# Tuning a minibinder against an ArsR-type protein

The target, an HTH arsR-type domain-containing protein from Pseudomonadota: MSTKSDILDLLRRQPLTVAQLCERLGVTRNAVNVQLKQLEAEGLVRRGTQKERGVVGKPPSTFEAAPGSEDIASAAYRAVLLAVLSATKATSGPETLRDILEKAGRGLAASLDDTGPRDFDSRLRKAMAMVDALGASTEAVPQPGGIMVRNYSCPVGGAVREEPCVCEAMAAFFSEATGCPASEYCLREDRLICQYFIRTDLPVA

The starting binder, 79 residues long: SHASALRLIARVARRFGADPARLEELFERFMAAGPLDEEHRERHFQRYLRWAARRAGNAEQLEELMEQIVAAHERQHHQ

The site combines a charged helical surface (including Glu95, Arg98, Asp99, Glu102 and Glu168) with strands and loops around Pro181–Arg188 and Phe197–Pro203. Throughout, residues numbered 95 or higher are the target's, and lower numbers are the binder's. All structures and effects on binding come from computation, not experiment.

Each candidate modifies the working design, the best so far, which is initially the starting binder.

## 1. R43A/R47I/Q76L

In helix 3, Arg43 forms salt bridges with Glu168 and Glu184, and Arg47 with Glu168. Gln76, in helix 4, rests on Phe197 and hydrogen-bonds to Arg199. How would affinity compare after R43A/R47I/Q76L?

Result: Predicted affinity is far lower, and no reliable bound arrangement emerges. Nonpolar side chains cannot supply those polar bonds, a plausible cause, though no single change can be blamed.

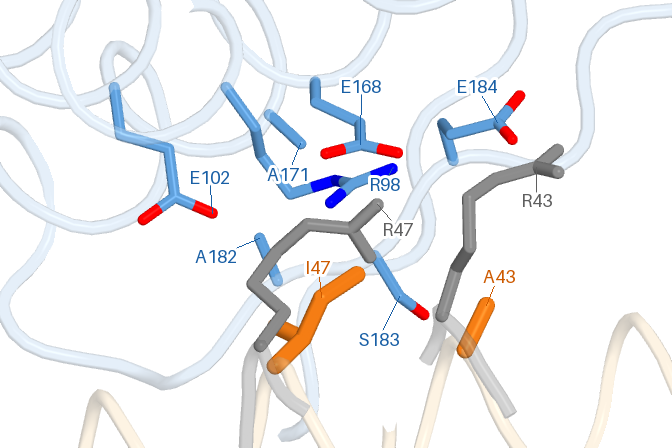
R47I and R43A near the target's Arg98, Glu168 and Glu184, with old side chains gray, new ones orange and target residues blue. Here and below, any dashes link polar atoms that lie close in one sampled model; the text follows the consensus of the predictions, so the two can differ.

## 2. H40R/R50K

In helix 3, His40 only grazes Glu184 and Arg188, while Arg50 pairs with Asp99 and Glu102. Would H40R/R50K be preferred over the working design?

Result: Yes, it is predicted to bind better and becomes the working design. Lys50 keeps the existing salt bridges. Arg40, although near positive Arg188, pairs with Glu184 and hydrogen-bonds to the Cys186 backbone. Its reach and charge are the likelier, but unproven, source of the gain.

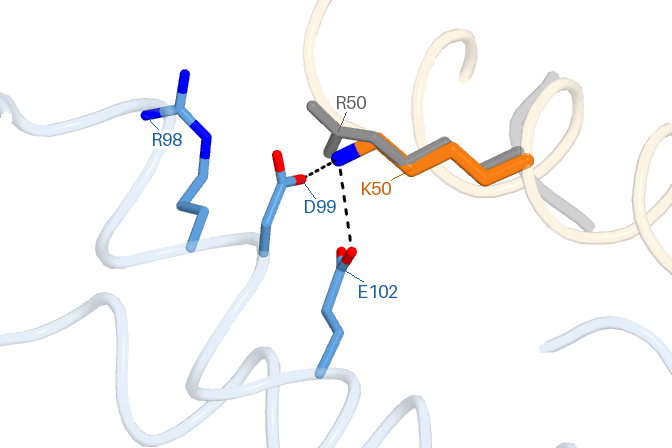
R50K beside the target's Arg98, Asp99 and Glu102.

## 3. R7S/Q68N

Arg7 in helix 1 forms a salt bridge with Glu95, and Gln68 in helix 4 leans on Pro203. Is R7S/Q68N predicted to be an improvement?

Result: No, it is roughly equal, and the working design stays. Asn68 still reaches Pro203, while Ser7 loses Glu95, suggesting that this salt bridge matters little.

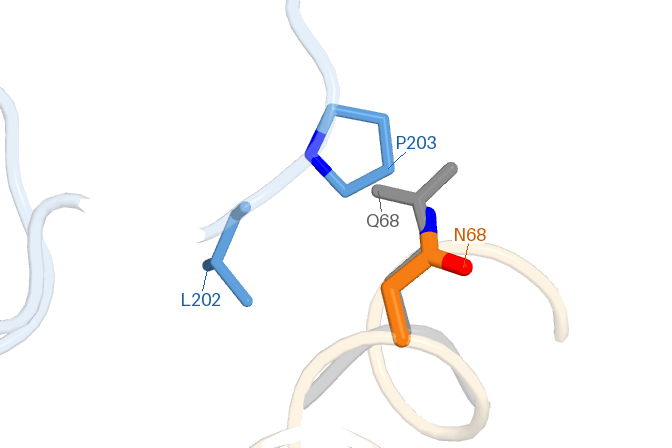
Q68N beside the target's Leu202 and Pro203.

## 4. H44R/W51R

In helix 3, His44 sits against Ser183 and Tyr185 and hydrogen-bonds to the Glu184 backbone. Trp51 covers Cys180 and Pro181. What is the verdict on H44R/W51R?

Result: Unfavorable, with much weaker predicted binding and no dependable model of the complex. Flexible, charged arginines probably substitute poorly for rings lying against these uncharged side chains.

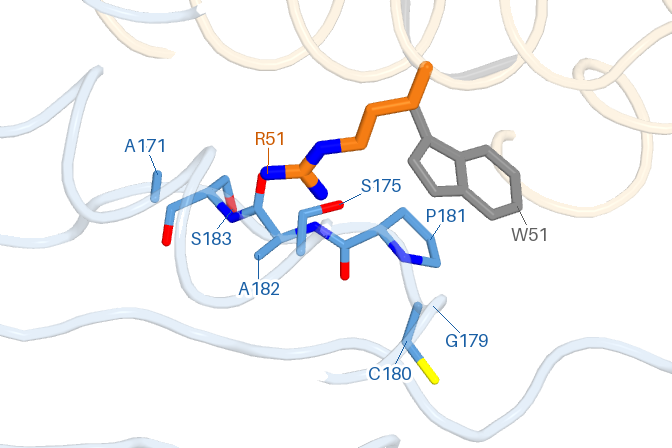
W51R, overlaid on the earlier design's pose, near the target's Cys180 and Pro181.

## 5. R7L/R40S/Q68R

Arg7 pairs with Glu95, Arg40 holds Glu184 and Cys186, and Gln68 touches Pro203. Does R7L/R40S/Q68R make a better or a worse binder?

Result: A worse one, by prediction. Arg68 hydrogen-bonds to the Pro203 backbone, but Leu7 and Ser40 make no lasting contact, and Tyr48 stops packing against Ser183. Since candidate 3 tolerates losing Arg7, shortening position 40 is the stronger suspect.

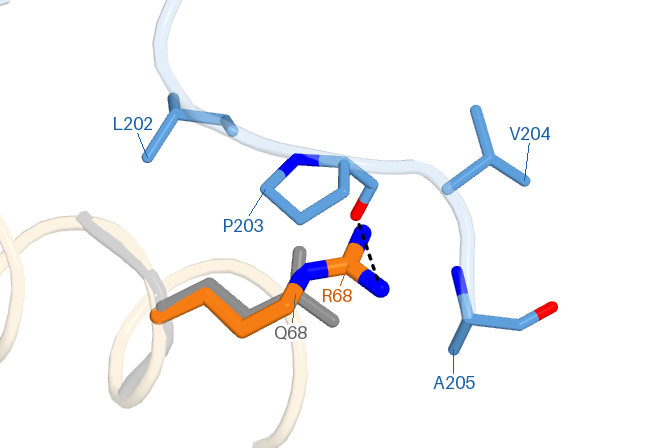
Q68R beside the target's Leu202, Pro203 and Val204.

## 6. R54D/R55S

In helix 3, Arg54 lies against Arg106 despite their like charges, and Arg55 hydrogen-bonds to the Gly179 backbone. Is R54D/R55S a good or a bad idea?

Result: A bad idea, as predicted binding drops. Asp54 might seem a natural partner for Arg106, but it makes no stable contact, and Ser55 only brushes Ala205. Trp51 picks up a bond to Gly179 and Leu65 meets Pro203, apparently too little to replace the long side chains.

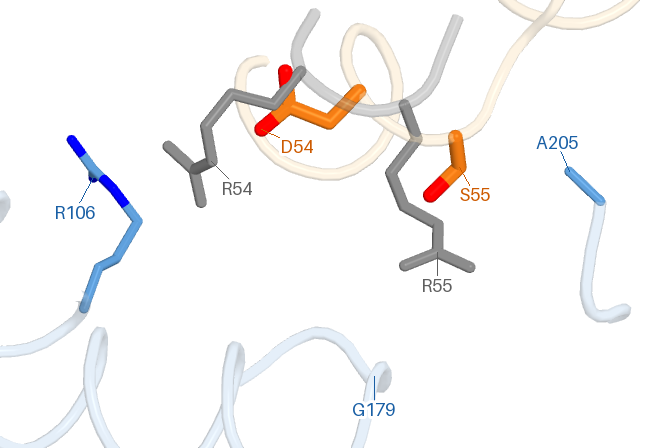
R54D and R55S with the target's Arg106, Gly179 and Ala205.

## 7. R40Q/H44N

Arg40 and His44 both grip the Ser183–Cys186 stretch. How would a version carrying R40Q/H44N compare?

Result: Predicted affinity is comparable, so the working design stays. Gln40 hydrogen-bonds to Glu184 and the Cys186 backbone and touches Tyr185. Asn44 retains Ser183 and the Glu184 backbone bond, while Arg43 gains a salt bridge to Glu184. Neutral hydrogen-bond donors seem adequate in this combination.

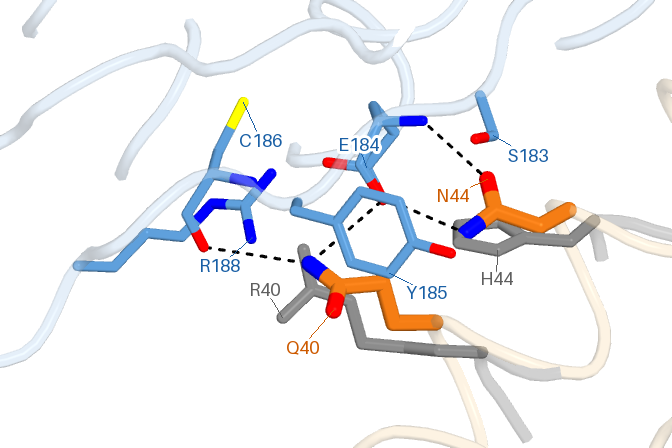
R40Q and H44N along the target's Ser183, Glu184, Tyr185 and Cys186.

## 8. R40V/R54E/R75L/Q76S

Arg40 engages Glu184 and Cys186, and Arg54 meets Arg106. In helix 4, Arg75 skims Asp201, and Gln76 contacts Phe197 and Arg199. Would R40V/R54E/R75L/Q76S be preferred?

Result: No, the working design is predicted to bind far better. Val40 hardly reaches Glu184, Glu54 sits near like-charged Glu176, and Leu75 has no regular partner. Ser76 keeps the Arg199 bond but loses Phe197. Several of these losses may add up.

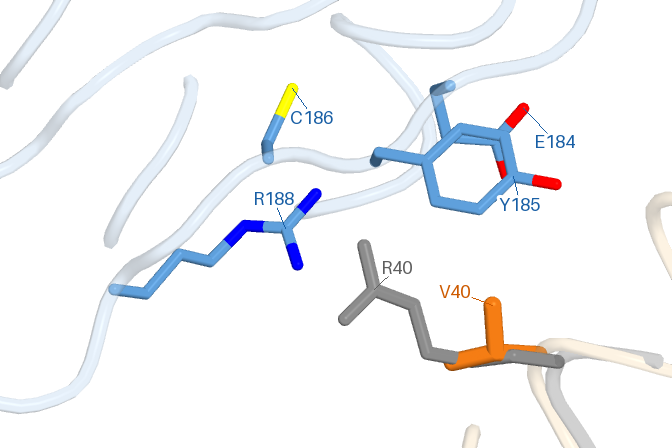
R40V near the target's Glu184, Tyr185 and Cys186.

## 9. R43Q/R47H

Arg43 now lies against Arg98 and pairs with Glu168. Arg47 pairs with Glu102 and rests on Glu168 and Ala171. Does R43Q/R47H improve on the working design?

Result: No, it is a predicted step backward. Gln43 merely touches Glu168, while His47 meets Ala172 and hydrogen-bonds to the Ala182 backbone. Removing both positive charges probably leaves this acidic patch poorly matched.

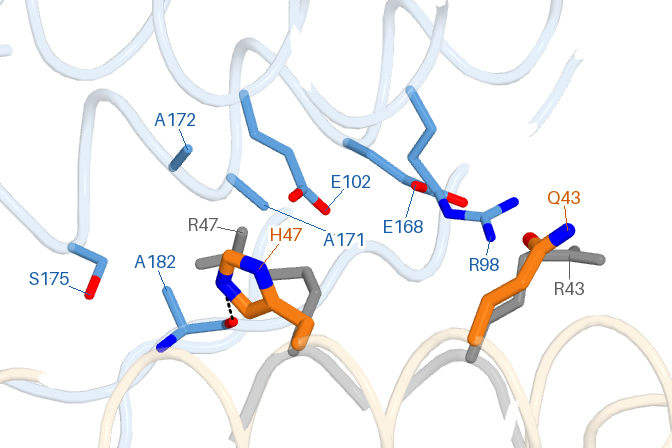
R47H and R43Q near the target's Glu102, Glu168, Ala172 and Ala182.

## 10. V12I/L36V/E67R

Loop residue Leu36 rests on Tyr185. Val12 in helix 1 and Glu67 in helix 4 make no sustained target contact. What is the verdict on V12I/L36V/E67R?

Result: Favorable, with stronger predicted binding, and this becomes the working design. Val36 keeps Tyr185, Ile12 and Arg67 stay off the interface, and Arg40 gains packing against Glu184. These small differences do not clearly explain the gain.

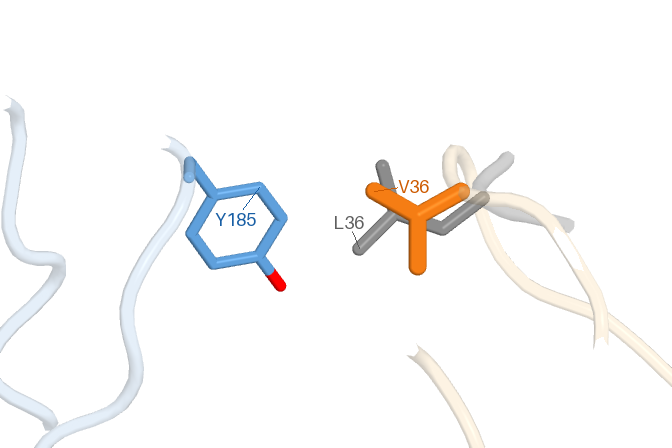
L36V beside the target's Tyr185.

## 11. S4A/F27L/P35T/R47S

Ser4 in helix 1 hydrogen-bonds to Glu95, Phe27 in helix 2 is off the interface, and loop residue Pro35 grazes Tyr185. Arg47 pairs with Glu102 and Glu168. Is the binder better or worse with S4A/F27L/P35T/R47S?

Result: Better, by prediction, and all these changes are carried forward. Ala4 only brushes Glu95, and Leu27 and Thr35 have no lasting target contact. Ser47 trades its salt bridges for a hydrogen bond to Arg98. Arg43 adds a backbone hydrogen bond with Arg98 and a salt bridge to Glu184, and Ala72 settles against Arg199. A small residue at 47 may let Arg43 sit better, but no candidate isolates it.

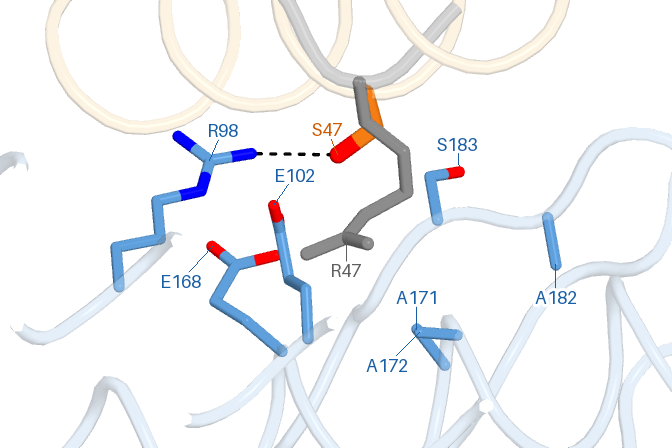
R47S among the target's Arg98, Glu102 and Glu168.

## 12. R40L/Q46P/Q76N

Arg40 contacts Glu184, Tyr185 and Cys186. Gln46, within helix 3, skims Arg98, and Gln76 spans Phe197 and Arg199. Good idea or bad: R40L/Q46P/Q76N?

Result: Bad, with a steep fall in predicted binding. Leu40 keeps only Tyr185, and Asn76 only Arg199. Pro46 loses Arg98 and, lacking a backbone NH, may also distort the main binding helix.

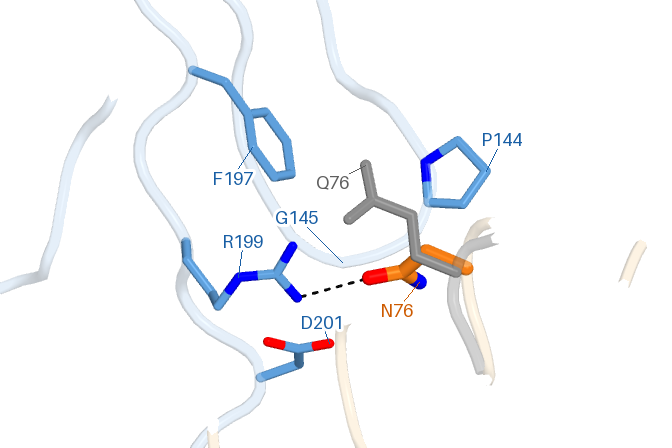
Q76N near the target's Phe197 and Arg199.

## 13. R40Q/S47Q/K50R

Arg40 holds Glu184 through Cys186, Ser47 bonds to Arg98, and Lys50 pairs with Asp99 and Glu102. Where would R40Q/S47Q/K50R leave affinity?

Result: Lower, according to the model. Gln40 bonds only to the Glu184 backbone, and Arg50 keeps its salt bridge to Asp99 but merely touches Glu102. Gln47 turns toward Ser183 and Glu184, and Arg43 loses its backbone bond with Arg98. As candidate 7 tolerates Gln40, the rearrangement around Arg98 and Glu102 may matter more.

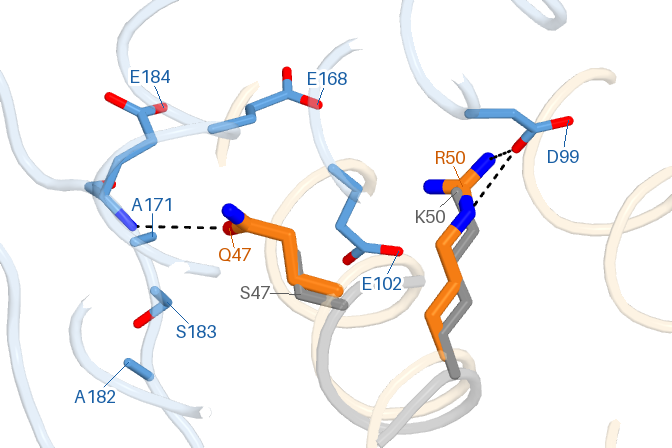
K50R and S47Q near the target's Asp99, Glu102, Ser183 and Glu184.

## 14. R11H/H44R/K50A/Q76A

Arg11 in helix 1 grazes Asp99, and His44 lies along Ser183–Tyr185. Lys50 pairs with Asp99 and Glu102, while Gln76 contacts Phe197 and Arg199. Is R11H/H44R/K50A/Q76A preferable?

Result: No, its predicted binding is far weaker. Arg44 preserves the histidine's contacts, but His11, Ala50 and Ala76 hold nothing, and Val36 and Ala72 lose their packing. Stripping the polar side chains from 50 and 76 is the likeliest cause.

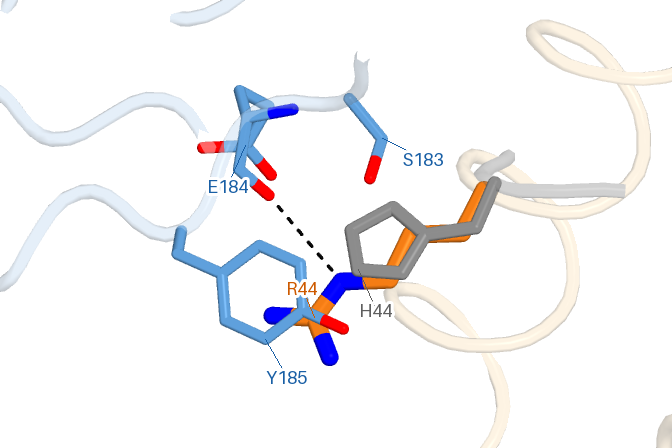
H44R beside the target's Ser183, Glu184 and Tyr185.

## 15. R43Y/Y48H/Q68F/A72D

Arg43 pairs with Glu168 and Glu184, and Tyr48 in helix 3 covers Pro181–Ser183. In helix 4, Gln68 touches Pro203 and Ala72 touches Arg199. Would R43Y/Y48H/Q68F/A72D be an improvement?

Result: No, it is a large predicted step backward. Asp72 gains a salt bridge to Arg199, His48 hydrogen-bonds to Ser183 and Arg199, and Phe68 keeps Pro203. However, Tyr43 only lies against Arg98 and Glu168, and Ser47 switches from Arg98 to Glu102. Losing the charge at 43 and shrinking the ring at 48 may outweigh the new bonds.

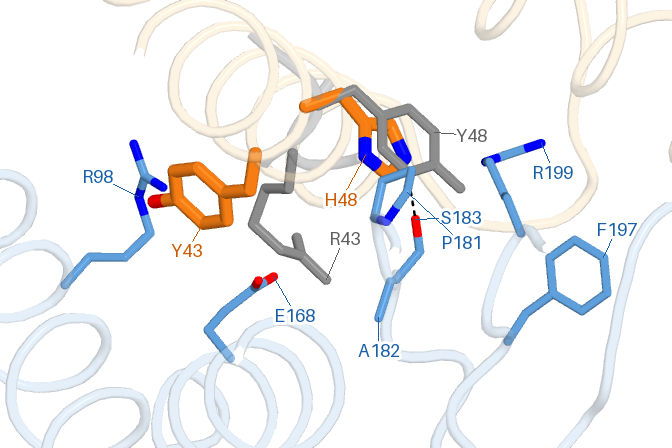
Y48H and R43Y near the target's Arg98, Glu168, Pro181, Ser183 and Arg199.

## 16. Q46E/S47D/K50Q

Gln46 brushes Arg98, Ser47 hydrogen-bonds to it, and Lys50 pairs with Asp99 and Glu102. What is the verdict on Q46E/S47D/K50Q?

Result: Unfavorable, with weaker predicted binding. Glu46 and Asp47 form salt bridges with Arg98, but Asp47 also lies near Glu102 and Glu168, and Gln50 scarcely reaches Asp99 or Glu102. Matching Arg98 probably costs too much among its acidic neighbors.

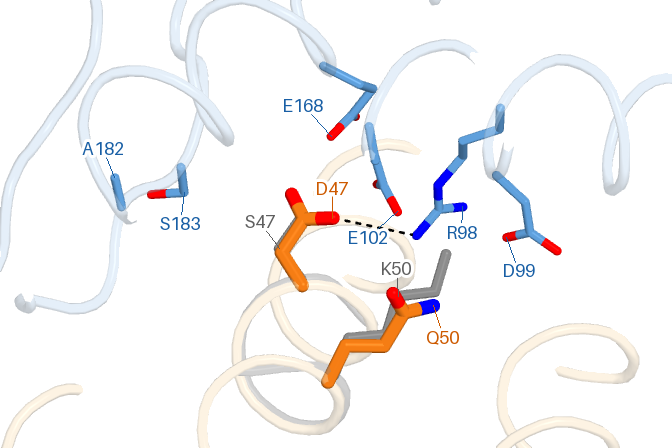
S47D and K50Q among the target's Arg98, Asp99, Glu102 and Glu168.

## What this target wants

The best design is candidate 11, which carries S4A/V12I/F27L/P35T/L36V/H40R/R47S/R50K/E67R. Its interface is confidently modelled, and it is predicted to bind far better than the start.

Its sequence: SHAAALRLIARIARRFGADPARLEELLERFMAAGTVDEERRERHFQSYLKWAARRAGNAEQLEELMRQIVAAHERQHHQ

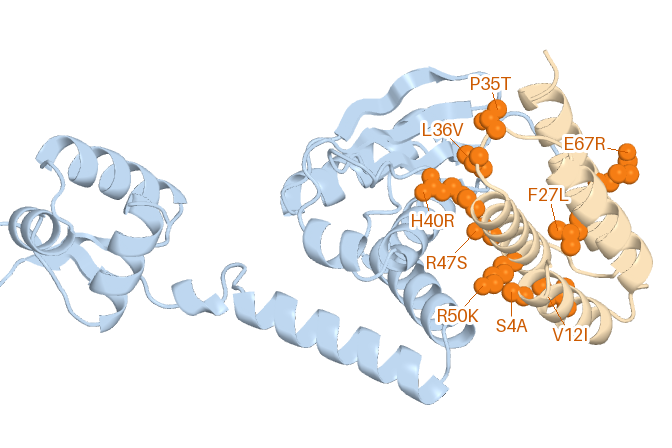
The final complex, with the target pale blue, the binder pale orange and side chains that differ from the start as orange spheres.

Most changes come in groups, so preferences at single positions are inferences. The predictions favor an interface carried by helix 3, with positive residues facing the target's acids: Arg43 for Glu168 and Glu184, and Lys50 for Asp99 and Glu102. Position 40 suits a long hydrogen-bond donor, preferably arginine, and 47 suits a small, neutral serine beside Arg98.

Along Cys180–Tyr185, the predictions favor keeping the rings of Tyr48 and Trp51, with histidine or asparagine at 44 and a modest nonpolar residue at 36. In helix 4, Gln76 is long enough to reach Phe197 while bonding to Arg199, and every candidate replacing it fares far worse. The salt bridge from Arg7 appears dispensable.

The predictions argue against short or nonpolar residues at 40 and 76, loss of charge at 43 or 50, arginine at 44 or 51, proline within helix 3, and acids at 47 or 54, where the target's arginines have acidic neighbors.